Client: The target is a DUF3168 domain-containing protein from Bradyrhizobium: MALTDPAADLRAAIEAKLLATPALFALIEKRIFDRVPAKPDYPLVTIGNIQVLPESADGVDAAESIVTVHVWDQYKRADKAKPVGALVISALHEEELQTDGVGTQSILLESANYLRDPDGVTNHGILTFSILTDANTD

The starting nanobody, numbered sequentially along its chain, is: EVQLVESGGGLVQTGDSLRLSCAASGSTDGILAMAWFRQAPGKQRELVARVGEALYTYYADFAKVRFTISRDTAKQTVYLQMSSLRPEDTAVYYCAVREGLERYWGQGTQVTVSS

Predicted starting complex, target first:
Amino acid sequence: MALTDPAADLRAAIEAKLLATPALFALIEKRIFDRVPAKPDYPLVTIGNIQVLPESADGVDAAESIVTVHVWDQYKRADKAKPVGALVISALHEEELQTDGVGTQSILLESANYLRDPDGVTNHGILTFSILTDANTD
Amino acid sequence: EVQLVESGGGLVQTGDSLRLSCAASGSTDGILAMAWFRQAPGKQRELVARVGEALYTYYADFAKVRFTISRDTAKQTVYLQMSSLRPEDTAVYYCAVREGLERYWGQGTQVTVSS
Repeated sequence: MALTDPAADLRAAIEAKLLATPALFALIEKRIFDRVPAKPDYPLVTIGNIQVLPESADGVDAAESIVTVHVWDQYKRADKAKPVGALVISALHEEELQTDGVGTQSILLESANYLRDPDGVTNHGILTFSILTDANTD
Repeated sequence: EVQLVESGGGLVQTGDSLRLSCAASGSTDGILAMAWFRQAPGKQRELVARVGEALYTYYADFAKVRFTISRDTAKQTVYLQMSSLRPEDTAVYYCAVREGLERYWGQGTQVTVSS
């Protein structure tokens, strides 16, 4: 009914879930940001913008949000981008998130891509999740 | 830009199996996940199962034991194998994908399970 800010609700729930994952905390501690800081400590995670797709007029009562979660590491010793990415996937895929708004129906990892940034030294994982939430407007 | 064609629905008896399929065509390069939803008369459309690019799957609770989603990426086709069907599985089953930021739906295929 009333429009909350579903992107903000989901972002907070994602951050809370990641912070509550002990194996991930061992690698990144609390280094979860919206953007890579000016002088970052690696590895770290950033949560990208969340794109809330409009509900269909075809009588479908599920909302879909697309979020990218980014993993960052530098190629100084052992590359931690993939291990951190795997832990983010384990923490989120098929999990229920605790939101203040409508409940989550499904969190699906759509794709995972790892690359080296143009600076030649930063390893970057891009994890794309699709989150279905209850529309609950009846 | 994306066209979805479902097939495999029909009238069956309690305990029977059915295999639904849905082929995607058109601009399919950006499809990362494929899904099945269902809508029974008088009810909201609900998720049955989803499968991602790396074959990660998600099932609704009612589907976890009895249904299996699978995907043939080369054919851009998603399947739903339904076993031990019950009258409460009677619904129109819809295939769904997202390409880019746009969602696409099939026209649906009717599954009717008689007692």

Consultant: All structures and binding outcomes here are computational predictions, and none has been measured.

Client: The first round is A33I in the binder's CDR1, where alanine rests against target E110. How does it fare?

Consultant: It ranks higher and becomes the parent sequence. Isoleucine keeps E110 and also reaches target L108. The added hydrophobic packing probably outweighs losses elsewhere, including a backbone hydrogen bond between binder E53 and target E110.

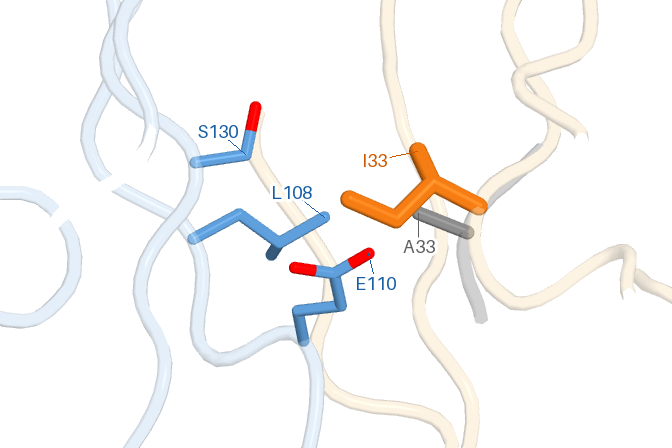
A33I beside target L108, E110 and S130, with the old side chain gray, the new one orange and target residues blue. Here and below, any dashes link polar atoms that lie close in one sampled model; a bond that most other predictions lack is treated as absent in the text.

Client: What about L32T with Y58S? Binder L32 touches target E110, while Y58 in CDR2 lies against target E94, Q105 and S106 and hydrogen-bonds to the Q105 backbone.

Consultant: The pair is predicted to be beneficial and is carried forward. T32 hydrogen-bonds to target E110, and S58 bonds to target S106 while touching L108. The backbones of binder E53 and Y59 gain bonds to target E110 and E94, respectively. The loops may settle better, though neither replacement can be credited alone.

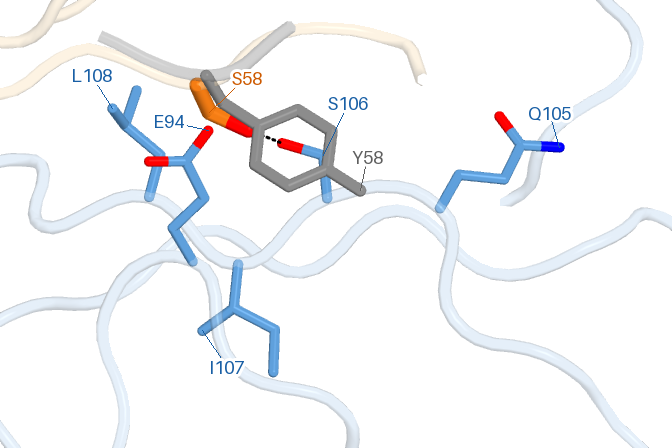
Y58S with target E94, Q105, S106, I107 and L108.

Client: Binder R50 forms a salt bridge with target E64, hydrogen-bonds to S106 and S130, and leans on L108 and L132. What does R50M do?

Consultant: It ranks far lower, and the model cannot place the binder reliably. Methionine offers a long nonpolar chain, but presumably cannot replace arginine's charge and hydrogen bonds.

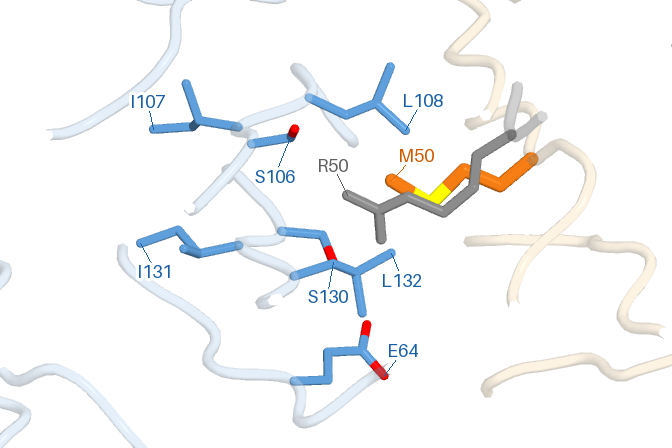
R50M amid target E64, S106, L108, S130 and L132.

Client: And I33S with Y56F? Binder I33 touches target L108 and E110, and Y56 sits on target I89, H93 and L109.

Consultant: The ranking is about the same, so the parent sequence stays. F56 keeps the same neighbours, suggesting the tyrosine hydroxyl is dispensable. S33 gives up target L108 but hydrogen-bonds to E110, which may compensate.

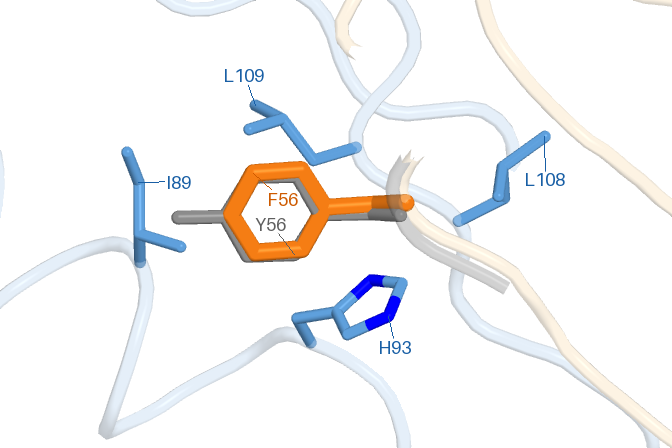
Y56F against target I89, H93, L108 and L109.

Client: Binder E53 pairs its backbone with that of target E110 and touches S111. How does E53D compare?

Consultant: It is predicted to be neutral and is not kept. Aspartate preserves both contacts, probably because a backbone bond depends little on side-chain length.

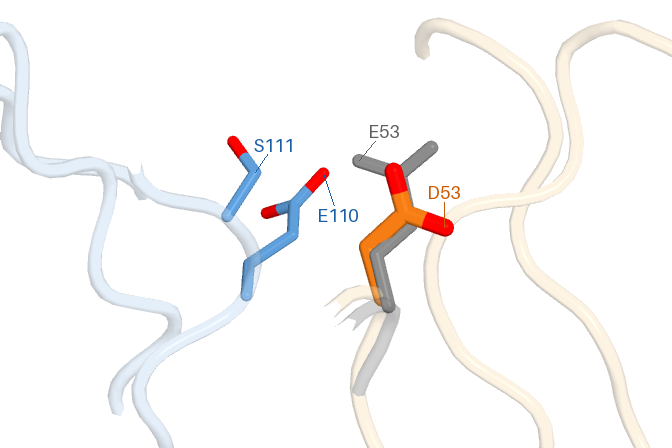
E53D near target E110 and S111.

Client: Suppose Y56F comes with S58G. Binder Y56 covers target I89, H93 and L109, while S58 bonds to target S106 and touches L108.

Consultant: That ranks about level with the parent sequence, which stands. F56 holds its patch, but G58 only grazes the target. The salt bridge from binder R50 to target E64 disappears, as does binder Y59's bond to target E94. The contacts do not explain why these losses are tolerated.

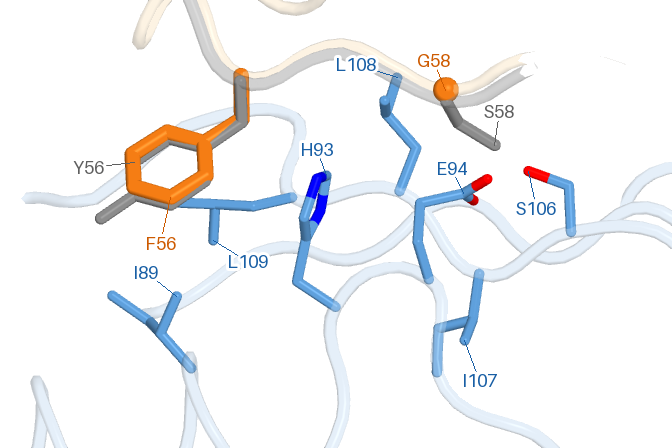
Y56F and S58G with target I89, H93, E94, S106, L108 and L109.

Client: What happens with Y59D, where the binder's backbone hydrogen-bonds to target E94?

Consultant: By the model, it is about as likely to bind, and it is not adopted. D59 hardly reaches E94, but binder K64 gains a salt bridge to that glutamate, perhaps offsetting the loss.

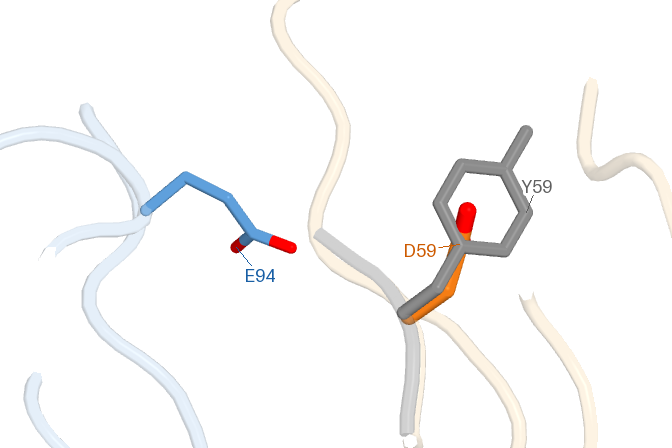
Y59D next to target E94.

Client: How about S58P, replacing the serine that bonds to target S106 and touches L108?

Consultant: It ranks far worse, with no dependable binding arrangement. Since glycine is tolerated, losing the hydroxyl seems insufficient to explain this. Proline's ring more likely distorts the binder's backbone.

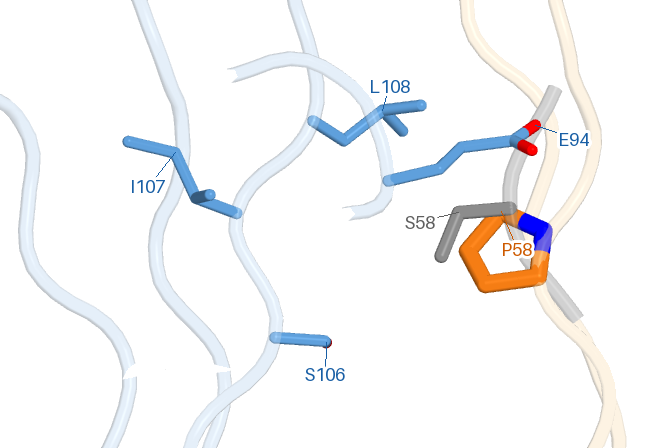
S58P with target E94, S106, I107 and L108.

Client: This round combines Y56T and T57R. Binder Y56 lies on target I89, H93 and L109, and the T57 backbone bonds to H93. What is the result?

Consultant: The pair ranks lower. R57 retains the backbone bond. T56 still touches target H93 and L109 and bonds to the L109 backbone, but no longer reaches I89. Losing the ring's coverage is a plausible cause, although arginine may contribute.

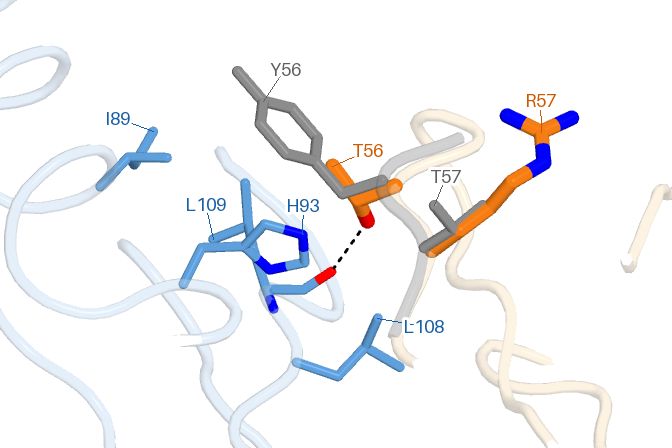
Y56T and T57R beside target I89, H93, L108 and L109.

Client: Back at binder S58, with its bond to target S106 and contact with L108, what does S58Q give?

Consultant: A design less likely to bind, by the model. Glutamine touches both residues and bonds to the S106 backbone, but binder R50 loses its bond to S106 and its packing against target S130. Binder R45 also loses a backbone bond to target D61. The longer side chain may crowd R50.

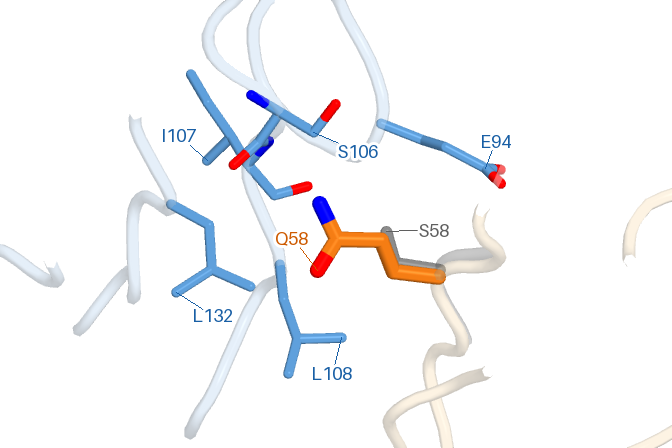
S58Q among target E94, S106, I107, L108 and L132.

Client: In CDR3, binder L101 touches target L53. Does L101F change anything?

Consultant: The ranking hardly moves, and leucine stays. Phenylalanine reaches target Q51 as well as L53, but extra bulk here apparently adds little.

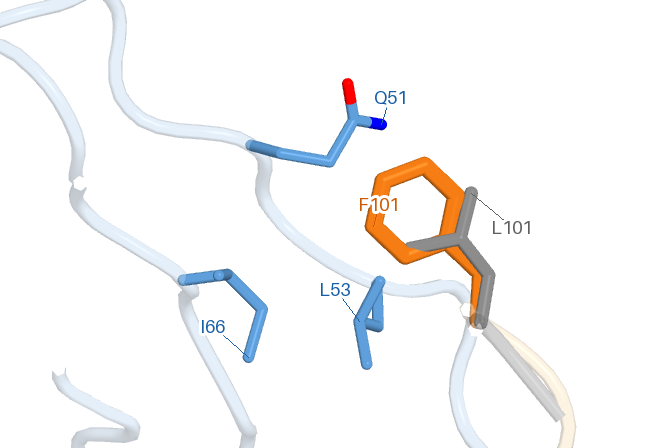
L101F with target Q51, L53 and I66.

Client: What of G52Y with R103K? Binder G52 only brushes target L108, L109 and E110, and R103 forms a salt bridge with target E64.

Consultant: Together they are predicted to be strongly deleterious, leaving no trustworthy complex. Tyrosine may not fit where glycine sits, or lysine may lack arginine's reach despite keeping its charge. This round cannot separate the two.

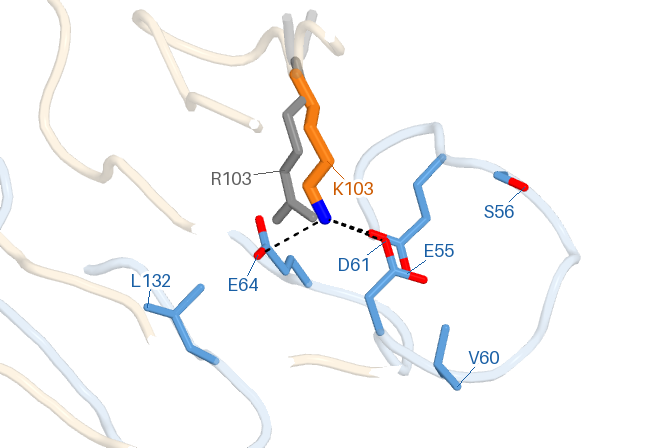
R103K near target E55, S56, V60, D61, E64 and L132.

Client: And R50T, at the arginine linking target E64, S106 and S130 while lying across L108 and L132?

Consultant: It ranks far below the parent sequence, and the binder's placement is uncertain. With methionine faring similarly, the position appears to need arginine's combination of length, charge and hydrogen bonding.

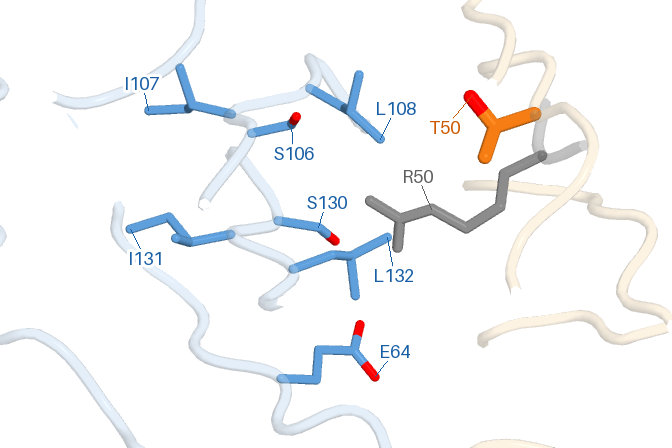
R50T amid target E64, S106, L108, S130 and L132.

Client: How do Y56I and R103F do together? Binder Y56 contacts target I89, H93 and L109, and R103 pairs with target E64.

Consultant: The model finds binding much less likely and settles on no clear orientation. A flat ring and a positive charge vanish from their respective sites, and either loss could be responsible.

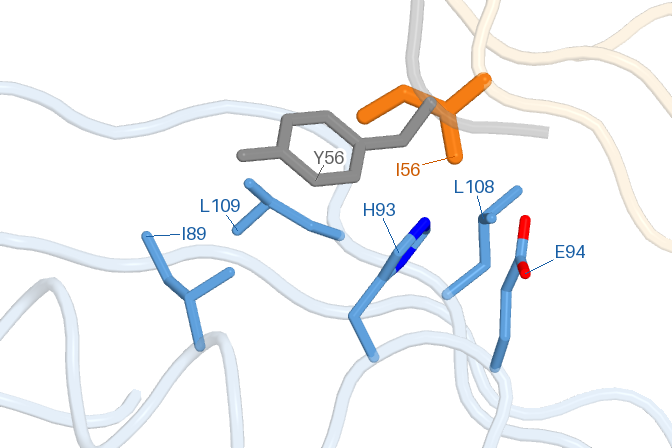
Y56I with target I89, H93, E94, L108 and L109.

Client: Consider T32I with R98Y. Binder T32 hydrogen-bonds to target E110, while R98 forms salt bridges with target E64 and E110 and touches I66.

Consultant: This ranks much worse, and no contacts can be read with confidence. Isoleucine cannot make threonine's side-chain bond, and tyrosine cannot form salt bridges. The target's glutamates probably lose partners, though each replacement's share is unknown.

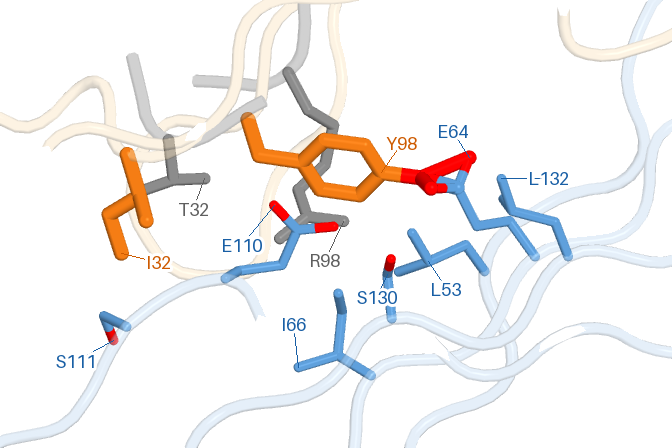
R98Y and T32I with target L53, E64, I66, E110 and S111.

Client: Binder I33 rests on target L108 and E110. Where does I33V land?

Consultant: Roughly even with the parent sequence, so isoleucine remains. Valine keeps both contacts, suggesting that a smaller branched side chain is enough.

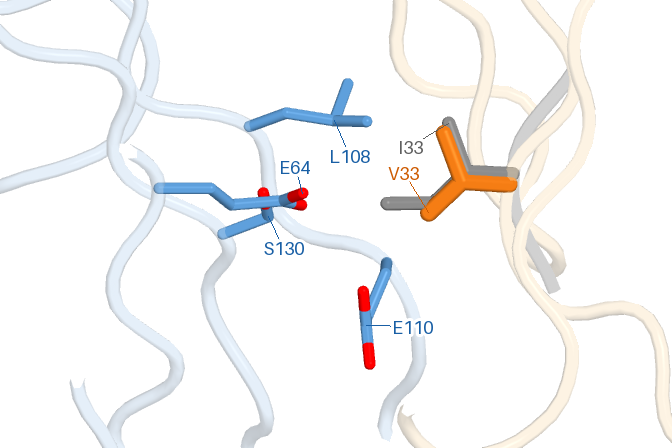
I33V beside target E64, L108, E110 and S130.

Client: What about Y56S with L101F? Binder Y56 sits on target I89, H93 and L109, and L101 on target L53.

Consultant: The combination ranks far lower, without a reliable complex. Because L101F alone is predicted to be neutral, Y56S is the likely cause. Serine is probably too small and polar to cover that largely hydrophobic patch.

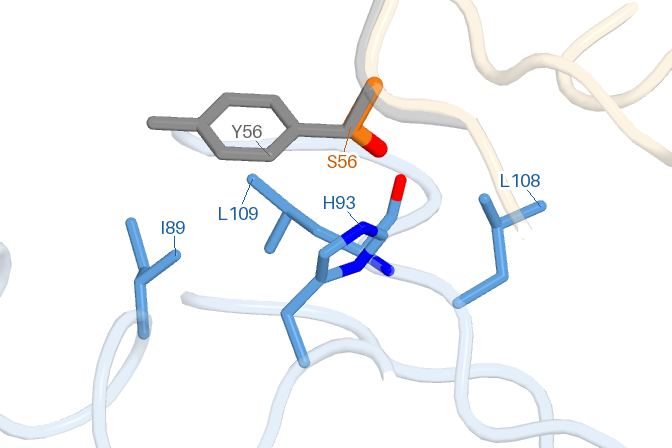
Y56S, laid onto the parent sequence's pose, with target I89, H93, L108 and L109.

Client: Which design is best overall?

Consultant: The one from the second round, carrying L32T, A33I and Y58S. It ranks far higher than the start and has a confidently predicted interface: EVQLVESGGGLVQTGDSLRLSCAASGSTDGITIMAWFRQAPGKQRELVARVGEALYTSYADFAKVRFTISRDTAKQTVYLQMSSLRPEDTAVYYCAVREGLERYWGQGTQVTVSS

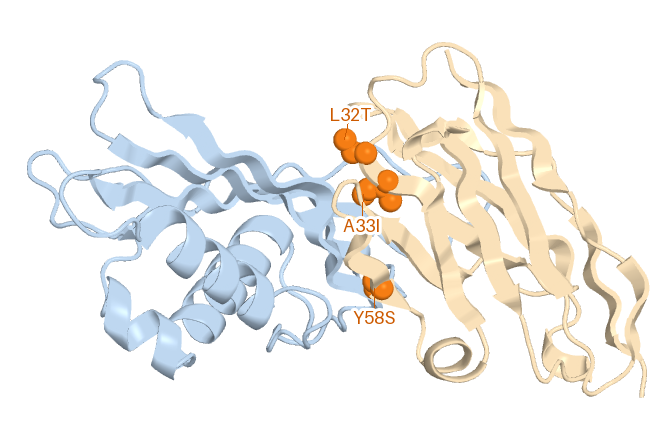
The whole final complex, with the target pale blue, the binder pale orange and side chains that differ from the start as orange spheres.

Client: So what does this target want from a binder?

Consultant: The predictions favor positive charge facing target E64 and E110, supplied by binder R50, R98 and R103. The case is clearest for R50, which also bonds to target S106 and S130, since the other arginines change only in paired replacements. They also favor an aromatic ring, tyrosine or phenylalanine, at binder position 56 over target I89, H93 and L109.

Around these, compact side chains suit the binder: isoleucine or valine at 33 to reach target L108, or perhaps serine to bond with E110, along with threonine at 32 and serine or glycine at 58. Binder positions 53 and 59 hydrogen-bond through their backbones and accept aspartate, while 101 accepts phenylalanine.

The predictions argue against removing the arginines, putting small side chains at binder position 56, or placing proline or glutamine at 58. Bulk at binder position 52 is also suspect, though its effect is not isolated.